# Reshaping an antibody against a clostridial DUF3870 protein

The surface this antibody Fv covers is a highly charged helical face, together with a nearby strand and loops. It belongs to a DUF3870 domain-containing protein from Clostridia.

Target: MKRMDGRILVGGSAKPPKEVTVYQTMTVQLLIDTETNCIVETNFNLLSPLTQACLEELVNGYCLNDSLEPLFKEIKEKICLSTTGALIRAIKNAVERYKERALNLD

Starting design: VH: EVQLVESGGGLVQPGGSLRLSCAASGFTFDDDYTHWVRQAPGKGLEWVAYIDPYDGYTDYADSVKGRFTISADTSKNTAYLQMNSLRAEDTAVYYCAREDDEGDDDYDYVLAYWGQGTLVTVSS VL: DIQMTQSPSSLSASVGDRVTITCRASQDIDKKVAWYQQKPGKAPKLLIYSASSLQSGVPSRFSGSGSGTDFTLTISSLQPEDFATYYCQQNLRRRFTFGQGTKVEIK

This is the structural model for those sequences.
Amino acid sequence: MKRMDGRILVGGSAKPPKEVTVYQTMTVQLLIDTETNCIVETNFNLLSPLTQACLEELVNGYCLNDSLEPLFKEIKEKICLSTTGALIRAIKNAVERYKERALNLD
Amino acid sequence: EVQLVESGGGLVQPGGSLRLSCAASGFTFDDDYTHWVRQAPGKGLEWVAYIDPYDGYTDYADSVKGRFTISADTSKNTAYLQMNSLRAEDTAVYYCAREDDEGDDDYDYVLAYWGQGTLVTVSS
Amino acid sequence: DIQMTQSPSSLSASVGDRVTITCRASQDIDKKVAWYQQKPGKAPKLLIYSASSLQSGVPSRFSGSGSGTDFTLTISSLQPEDFATYYCQQNLRRRFTFGQGTKVEIK
């Protein structure tokens, strides 16, 4: 089985708060299973491996058939960074791109 | 202060082409999404297209897909709408608008900044 | 695409009146609704986002409510500068759709 079998990769980006200077743009990639509409793998353009690992734990396995609000609530509660809002917006933008591609999720 | 100025509107015959420009100031082009929204005379608002400033991804309303192309030139801080194969029903005031996602906890796609619009008339 | 059905299409009111405009989405959109005001010959102006959050610089007489499919814009005491057309907009998805508009006229 190859990584891309039955899956697509989508990306999304968002601007961090203007006070944050180490990142110009925050970007996520989501590998999504098109049969289940669940996120298989997640990658962020982060300097911290710890932050990446924590976000993977929260995001991997989440199914897009459901509202994203429970996921975003959990990220806000558990990821207390100045960049948390931008990370969530990046995820939302990536999911939007997936839904546009899939068409039948609406 | 963010400011958007549209230009390039005018009278054109059906089947013709026109390019609209949206010049931005107080805004770097890679900050947020730019949209075109149109309004036919006496009618409501209709979303037309957007461009993702980060990787150039675009999407279009079904009514214009295949005929219109949104693009951007970051060196000029300007977005464009290339309109081909124009039809009478494309007659409208065309607004450019920009999202503002600063600190919004609900993460809505909010059109906080609008230009004053440019009129496109498609008539024989 | 998500349809937004707005009512009434127009109304007449006097200065000081309480005005209510409603908007219905064709599917559950949570609180992903914005409201815009547009005066003749001008661009739309954002009033309300996230169904009930007031945009900076907008007078407190404007308020919004609702969740799911039914949403309301309220002007608690109509002022002369409030005569305009009002639009609701879904922003659950970036392929925006707007209500047909509500024209508020002075009696």
């Amino acid at each position: 089985m190859k990584r891309m079998d039955g899956r697509i990769l989508v990306g999304g980006s968002a601007k961090p708060p203007k006070e944050v200077t180490v990142y110009q743009t925050m970007t996520v990639q989501l590998l999504i299973d098109t049969e289940t509409n669940c996120i298989v793998e997640t990658n962020f353009n982060l300097l911290s491996p710890l932050t990446q690992a924590c976000l993977e734990e929260l995001v991997n396995g989440y199914c897009l058939n459901d509202s994203l609000e429970p996921l975003f609530k959990e990220i806000k509660e558990k990821i207390c960074l100045s960049t948390t809002g931008a990370l969530i917006r990046a995820i939302k933008n990536a999911v939007e791109r997936y839904k546009e591609r899939a068409l039948n999720l609406d | 202060e963010v400011q958007l100025v549209e230009s390039g509107g005018g009278l054109v015959q059906p089947g013709g082409s026109l390019r609209l420009s949206c010049a931005a100031s107080g805004f770097t082009f890679d900050d947020d999404y730019t949209h075109w929204v149109r309004q036919a005379p006496g009618k409501g608002l209709e979303w037309v297209a957007y461009i993702d400033p980060y990787d150039g991804y675009t999407d279009y309303a079904d009514s214009v897909k295949g005929r219109f192309t949104i693009s951007a030139d970051t060196s000029k801080n300007t977005a464009y709408l290339q309109m081909n194969s124009l039809r009478a029903e494309d007659t409208a005031v065309y607004y450019c608008a920009r999202e503002d996602d600063e600190g919004d906890d609900d993460y809505d796609y909010v059109l906080a900044y609008w230009g004053q619009g440019t009129l496109v008339t498609v008539s024989s | 695409d998500i349809q937004m059905t707005q009512s009434p299409s127009s109304l007449s009111a006097s200065v000081g009146d309480r005005v209510t405009i409603t908007c219905r989405a064709s599917q559950d959109i949570d609180k992903k609704v914005a409201w815009y005001q547009q005066k003749p010959g001008k661009a739309p102006k954002l009033l309300i986002y996230s169904a009930s959050s007031l945009q900076s610089g907008v007078p407190s007489r404007f308020s919004g409510s609702g969740s799911g499919t039914d949403f309301t814009l309220t002007i608690s005491s109509l002022q002369p500068e409030d005569f305009a057309t009002y639009y609701c907009q879904q922003n659950l998805r970036r392929r925006f759709t707007f209500g047909q508009g509500t024209k508020v006229e002075i009696k």

All structures and binding outcomes here come from computation, and none from measurement. The prefixes H: and L: mark the antibody's heavy and light chains, unprefixed residues are the target's, and numbering is sequential along each chain. Each step alters the template, meaning the best design so far.

## 1. L:R93L

L:R93, in CDR-L3, only grazes E96. Will the target be bound less tightly after L:R93L?

Prediction: Yes, less tightly. The variant cannot be placed reliably on the target, hinting that the arginine matters more than its faint contact suggests.

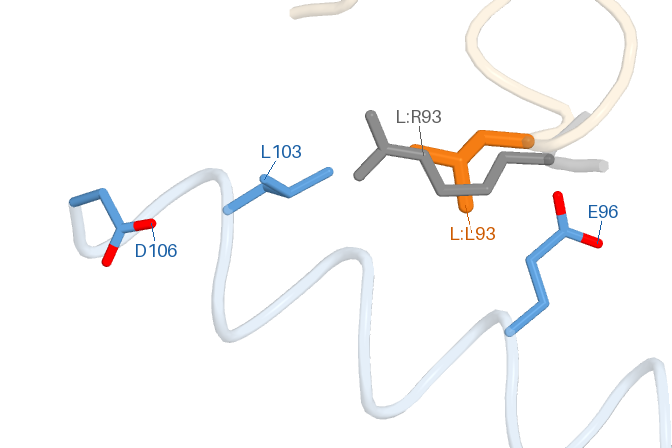
L:R93L with E96, L103 and D106, showing the old side chain in gray, the new in orange and target residues in blue. Dashes in these pictures mark polar contacts in a single prediction; some don't hold up in repeat predictions, and the text doesn't count them.

## 2. L:R93D

L:R93D reverses the charge of the same arginine beside E96. For binding, is this an improvement or a regression?

Prediction: A regression. Again no dependable pose emerges, and an acid may be unwelcome so near E96. The starting design remains the template.

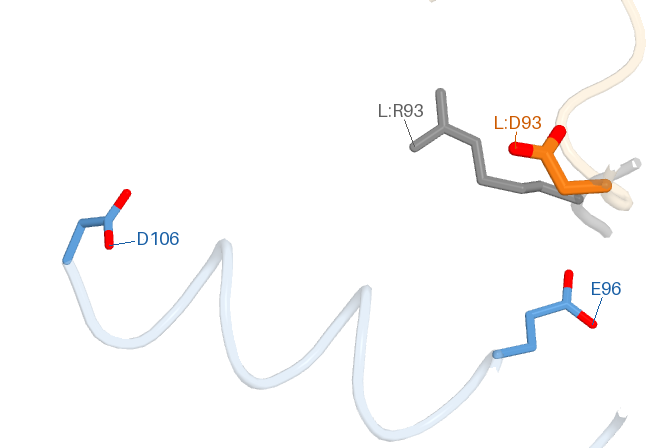
L:R93D with E96 and D106.

## 3. L:K32E

L:K32, in CDR-L1, has no lasting contact with the target. True or false: L:K32E would outperform the template in binding.

Prediction: True, it would outperform it. The glutamate forms a salt bridge with K92, which likely outweighs its closeness to acidic E69. As the antibody repositions, L:R93 pairs with E96, L:D30 hydrogen-bonds to S67 and H:Y57 meets E100. This becomes the template.

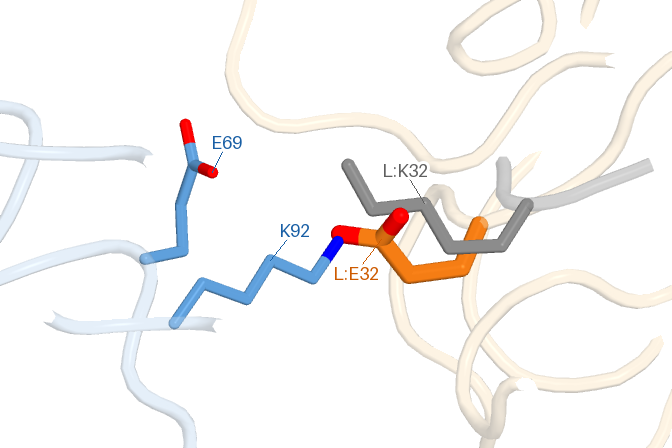
L:K32E with E69 and K92.

## 4. H:Y54K and H:G103L

H:Y54, in CDR-H2, lies against S13, A14, K15 and T25 and hydrogen-bonds to the K15 backbone. H:G103, in CDR-H3, has no regular partner. How does the variant with H:Y54K and H:G103L fare?

Prediction: It fares worse. The lysine keeps only S13 and A14, while the leucine finds no partner. The antibody moves, gaining contacts with K15 but losing those of H:Y50 and H:Y57 with E100. Either substitution could be responsible.

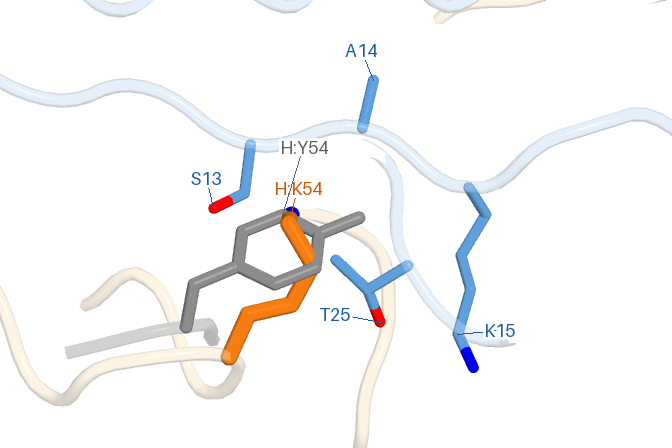
H:Y54K with S13, A14, K15 and T25.

## 5. H:D101T and L:D30E

H:D101, in CDR-H3, has no stable contact in this template. L:D30, in CDR-L1, hydrogen-bonds to S67 near acidic E69. After H:D101T and L:D30E, does the antibody attach better?

Prediction: Yes, it attaches better. The threonine rests against R89, and the longer glutamate leans on S67 while keeping the hydrogen bond. Neither L:E30 nor L:E32 now crowds E69. Closer packing and less repulsion may both help, and the pair is carried forward.

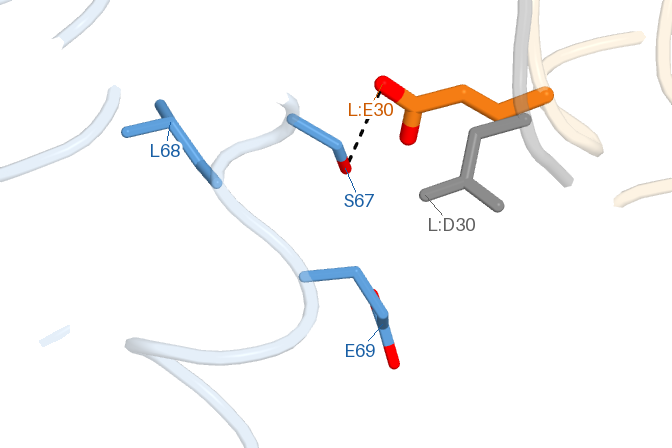
L:D30E with S67, L68 and E69.

## 6. H:Y50S and H:D52N

In CDR-H2, H:Y50 hydrogen-bonds to E100 and H:D52 forms a salt bridge with R97. Will the target be bound less tightly after H:Y50S and H:D52N?

Prediction: Yes, far less tightly, and the binding geometry becomes uncertain. Serine is probably too short to reach E100, and asparagine lacks the charge that suits R97, but their effects cannot be separated.

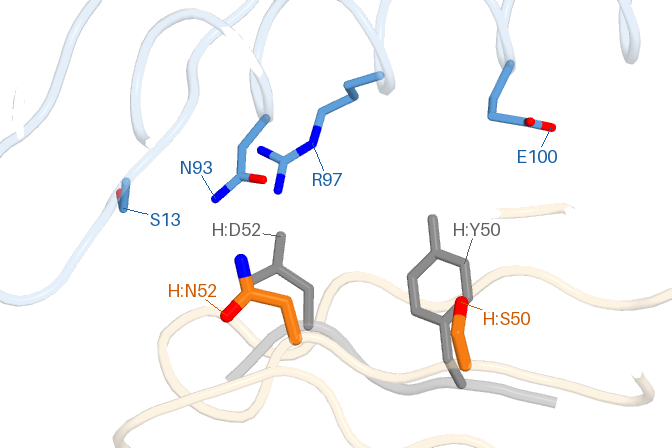
H:D52N and H:Y50S with S13, N93, R97 and E100.

## 7. L:E30H

L:E30 sits against S67 and hydrogen-bonds to it. Is L:E30H an improvement or a regression?

Prediction: Neither; it performs on par. Histidine stays against S67 without the hydrogen bond, and H:Y107 loses its bond to E69, so neither bond seems essential. The template keeps the glutamate.

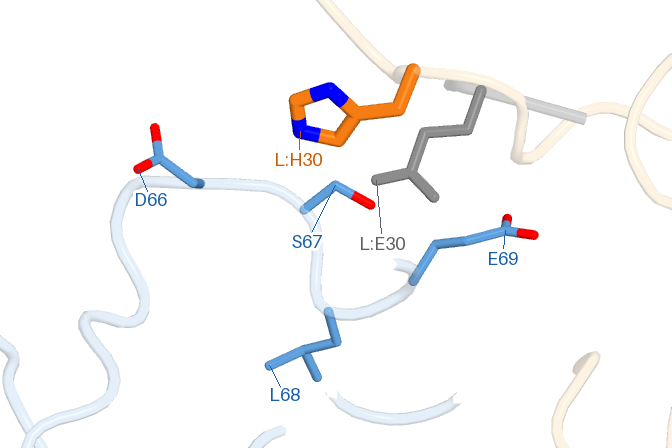
L:E30H with D66, S67, L68 and E69.

## 8. H:Y57F and L:R93S

H:Y57, in CDR-H2, covers R97 and E100 and hydrogen-bonds to N104. L:R93 now lies along E96 and K99, with a salt bridge to E96. True or false: H:Y57F with L:R93S would outperform the template.

Prediction: False, it would underperform. Phenylalanine retains only R97, and serine merely brushes E96. The missing hydroxyl, the missing charge or both may account for the decline.

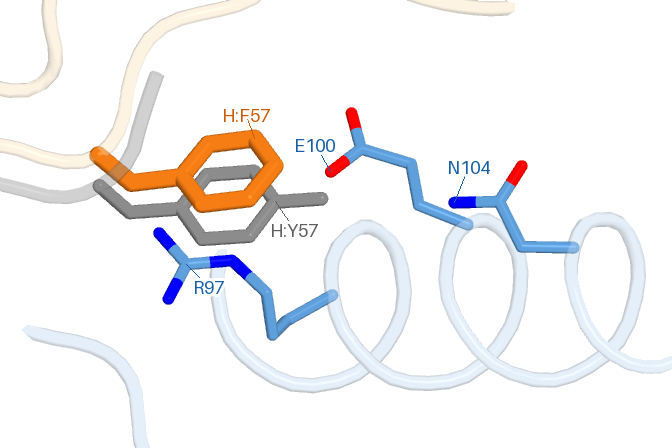
H:Y57F with R97, E100 and N104.

## 9. H:D108W

H:D108, in CDR-H3, makes only glancing contact with K92. How does H:D108W fare compared with the template?

Prediction: It fares about equally. Tryptophan spreads over F72, I88, R89 and K92, but H:Y107 lets go of E69, F72 and I88. One aromatic residue apparently displaces another for little net gain, and the template stands.

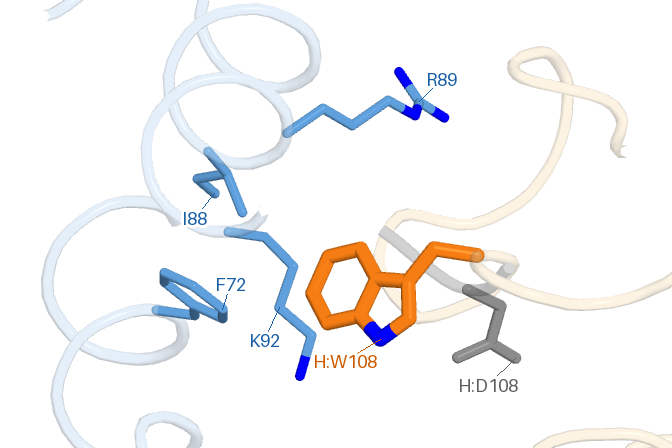
H:D108W with F72, I88, R89 and K92.

## 10. L:R93P

L:R93P removes the arginine that bridges to E96 and flanks K99. Does the antibody attach better than before?

Prediction: No, it attaches far less well. Proline hardly reaches E96, and neighboring L:R94 stops packing there. Besides removing the charge, proline may force the loop into a less suitable shape.

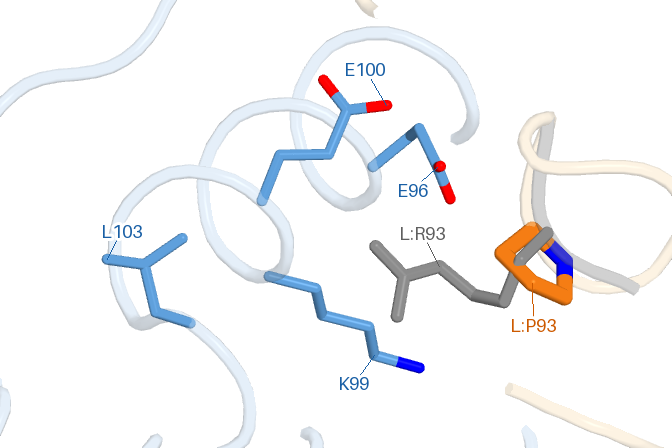
L:R93P with E96, K99, E100 and L103.

## 11. H:Y107S and L:R93L

H:Y107, in CDR-H3, contacts F72, K76, I88, R89 and K92, with a hydrogen bond to E69 and a backbone one to K92. L:R93 engages E96 and K99. Will the target be bound less tightly after H:Y107S and L:R93L?

Prediction: Yes, far less tightly. Serine disengages, leucine keeps only K99, and the antibody shifts, breaking the bridge from L:E32 to K92. Since L:R93L alone is unfavorable in step 1, the drop cannot simply be blamed on the lost tyrosine.

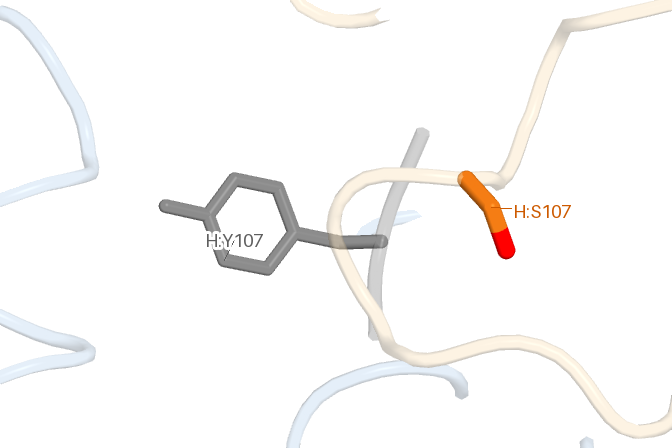
H:Y107S, with the old binder laid onto the new pose and no target residue near enough to draw.

## 12. H:Y33R

H:Y33, in CDR-H1, rests on N93. In terms of binding, is H:Y33R an improvement or a regression?

Prediction: A large regression. Arginine only skims S13 and N93, while H:Y54 loses its bond to the K15 backbone and L:R93 its bridge to E96. A long, positive side chain here may unsettle the wider interface.

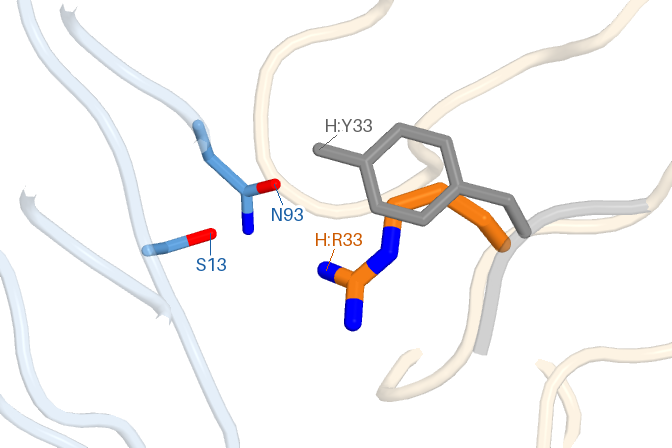
H:Y33R with S13 and N93.

## 13. H:Y109W

H:Y109, in CDR-H3, lies across K92 and E96. True or false: H:Y109W would outperform the template.

Prediction: True, it would outperform it. Tryptophan touches the same residues, so the contacts alone do not explain the gain, though its broader ring may cover them more fully. The substitution joins the template.

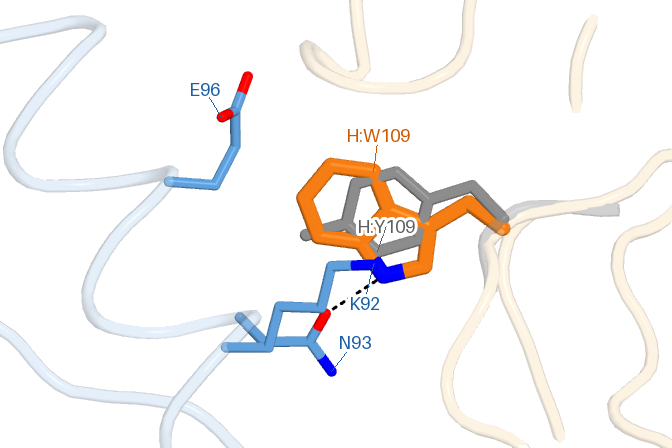
H:Y109W with K92, N93 and E96.

## 14. H:Y33L

H:Y33L exchanges the ring resting on N93 for a smaller, nonpolar side chain. How does this variant fare?

Prediction: It fares about equally. Leucine makes no consistent contact, but other heavy-chain residues pick up K15, T27 and E100. Losing the ring seems tolerable, which points to arginine itself as the trouble in step 12. The template keeps the tyrosine.

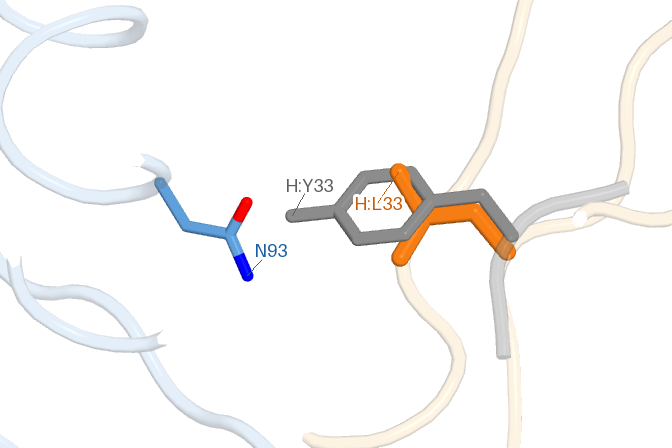
H:Y33L with N93.

## 15. H:Y54I and H:Y57L

H:Y54 now touches S13 and T25, while H:Y57 covers R97 and E100 and hydrogen-bonds to the latter. After H:Y54I and H:Y57L, does the antibody attach better?

Prediction: No, it attaches far less well. Isoleucine holds S13, A14 and T25, but leucine scarcely reaches R97, and the packing of H:Y33 against N93 and L:R94 against E96 disappears. The contacts cast suspicion on H:Y57L, though it is not tested alone.

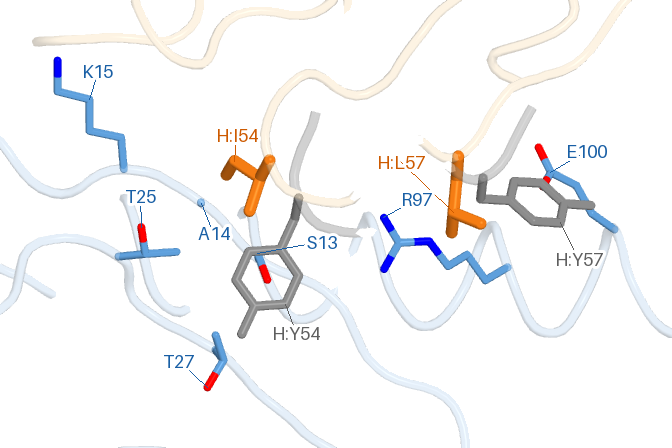
H:Y54I and H:Y57L with S13, A14, K15, T25, T27, R97 and E100.

## 16. H:Y107N

H:Y107 lies against F72, K76 and I88 and keeps its hydrogen bonds with E69 and K92. Will the target be bound less tightly after H:Y107N?

Prediction: No, about equally tightly. Asparagine gives up these contacts, and H:Y50 and H:Y57 lose their bonds to E100. New links may compensate: L:R93 and L:R95 engage E100, and H:T101 gains a backbone hydrogen bond to R89. The template is unchanged.

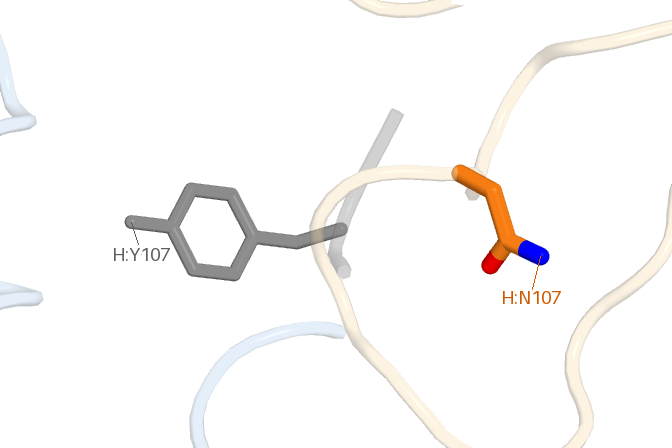
H:Y107N, with the old binder laid onto the new pose and no target residue near enough to draw.

## Which design comes out best?

The best design carries L:K32E, H:D101T, L:D30E and H:Y109W. It is predicted to bind far better than the starting design, with a confidently modelled interface.

Final design: VH: EVQLVESGGGLVQPGGSLRLSCAASGFTFDDDYTHWVRQAPGKGLEWVAYIDPYDGYTDYADSVKGRFTISADTSKNTAYLQMNSLRAEDTAVYYCAREDTEGDDDYDWVLAYWGQGTLVTVSS VL: DIQMTQSPSSLSASVGDRVTITCRASQDIEKEVAWYQQKPGKAPKLLIYSASSLQSGVPSRFSGSGSGTDFTLTISSLQPEDFATYYCQQNLRRRFTFGQGTKVEIK

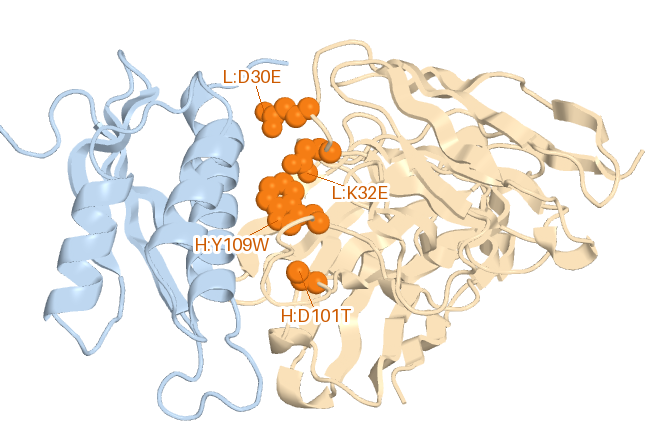
The whole final complex, with the target in pale blue, the binder in pale orange and side chains that differ from the start as orange spheres.

## What does this target want from a binder?

The predictions favor complementary charges along the helix from R89 to E100. Arginine at L:93 faces E96, and every variant replacing it does worse. Glutamate beats lysine at L:32, although its bridge to K92 is absent from the final model. H:D52 and H:D55 pair with R97, but neither is tested alone.

They also favor aromatic rings against that helix: tryptophan at H:109 over K92 and E96 and, judging only from paired substitutions, tyrosines at H:50 and H:57 by E100. Threonine at H:101, against R89, and glutamate at L:30, against S67, help as a pair.

Some positions appear permissive. Histidine at L:30, leucine at H:33, asparagine at H:107 and tryptophan at H:108 each leave predicted binding about level, so extensive contact need not mean importance. The changes to avoid are removing L:R93, especially for proline, putting arginine at H:33, and stripping CDR-H2 of the rings and charge that meet R97 and E100.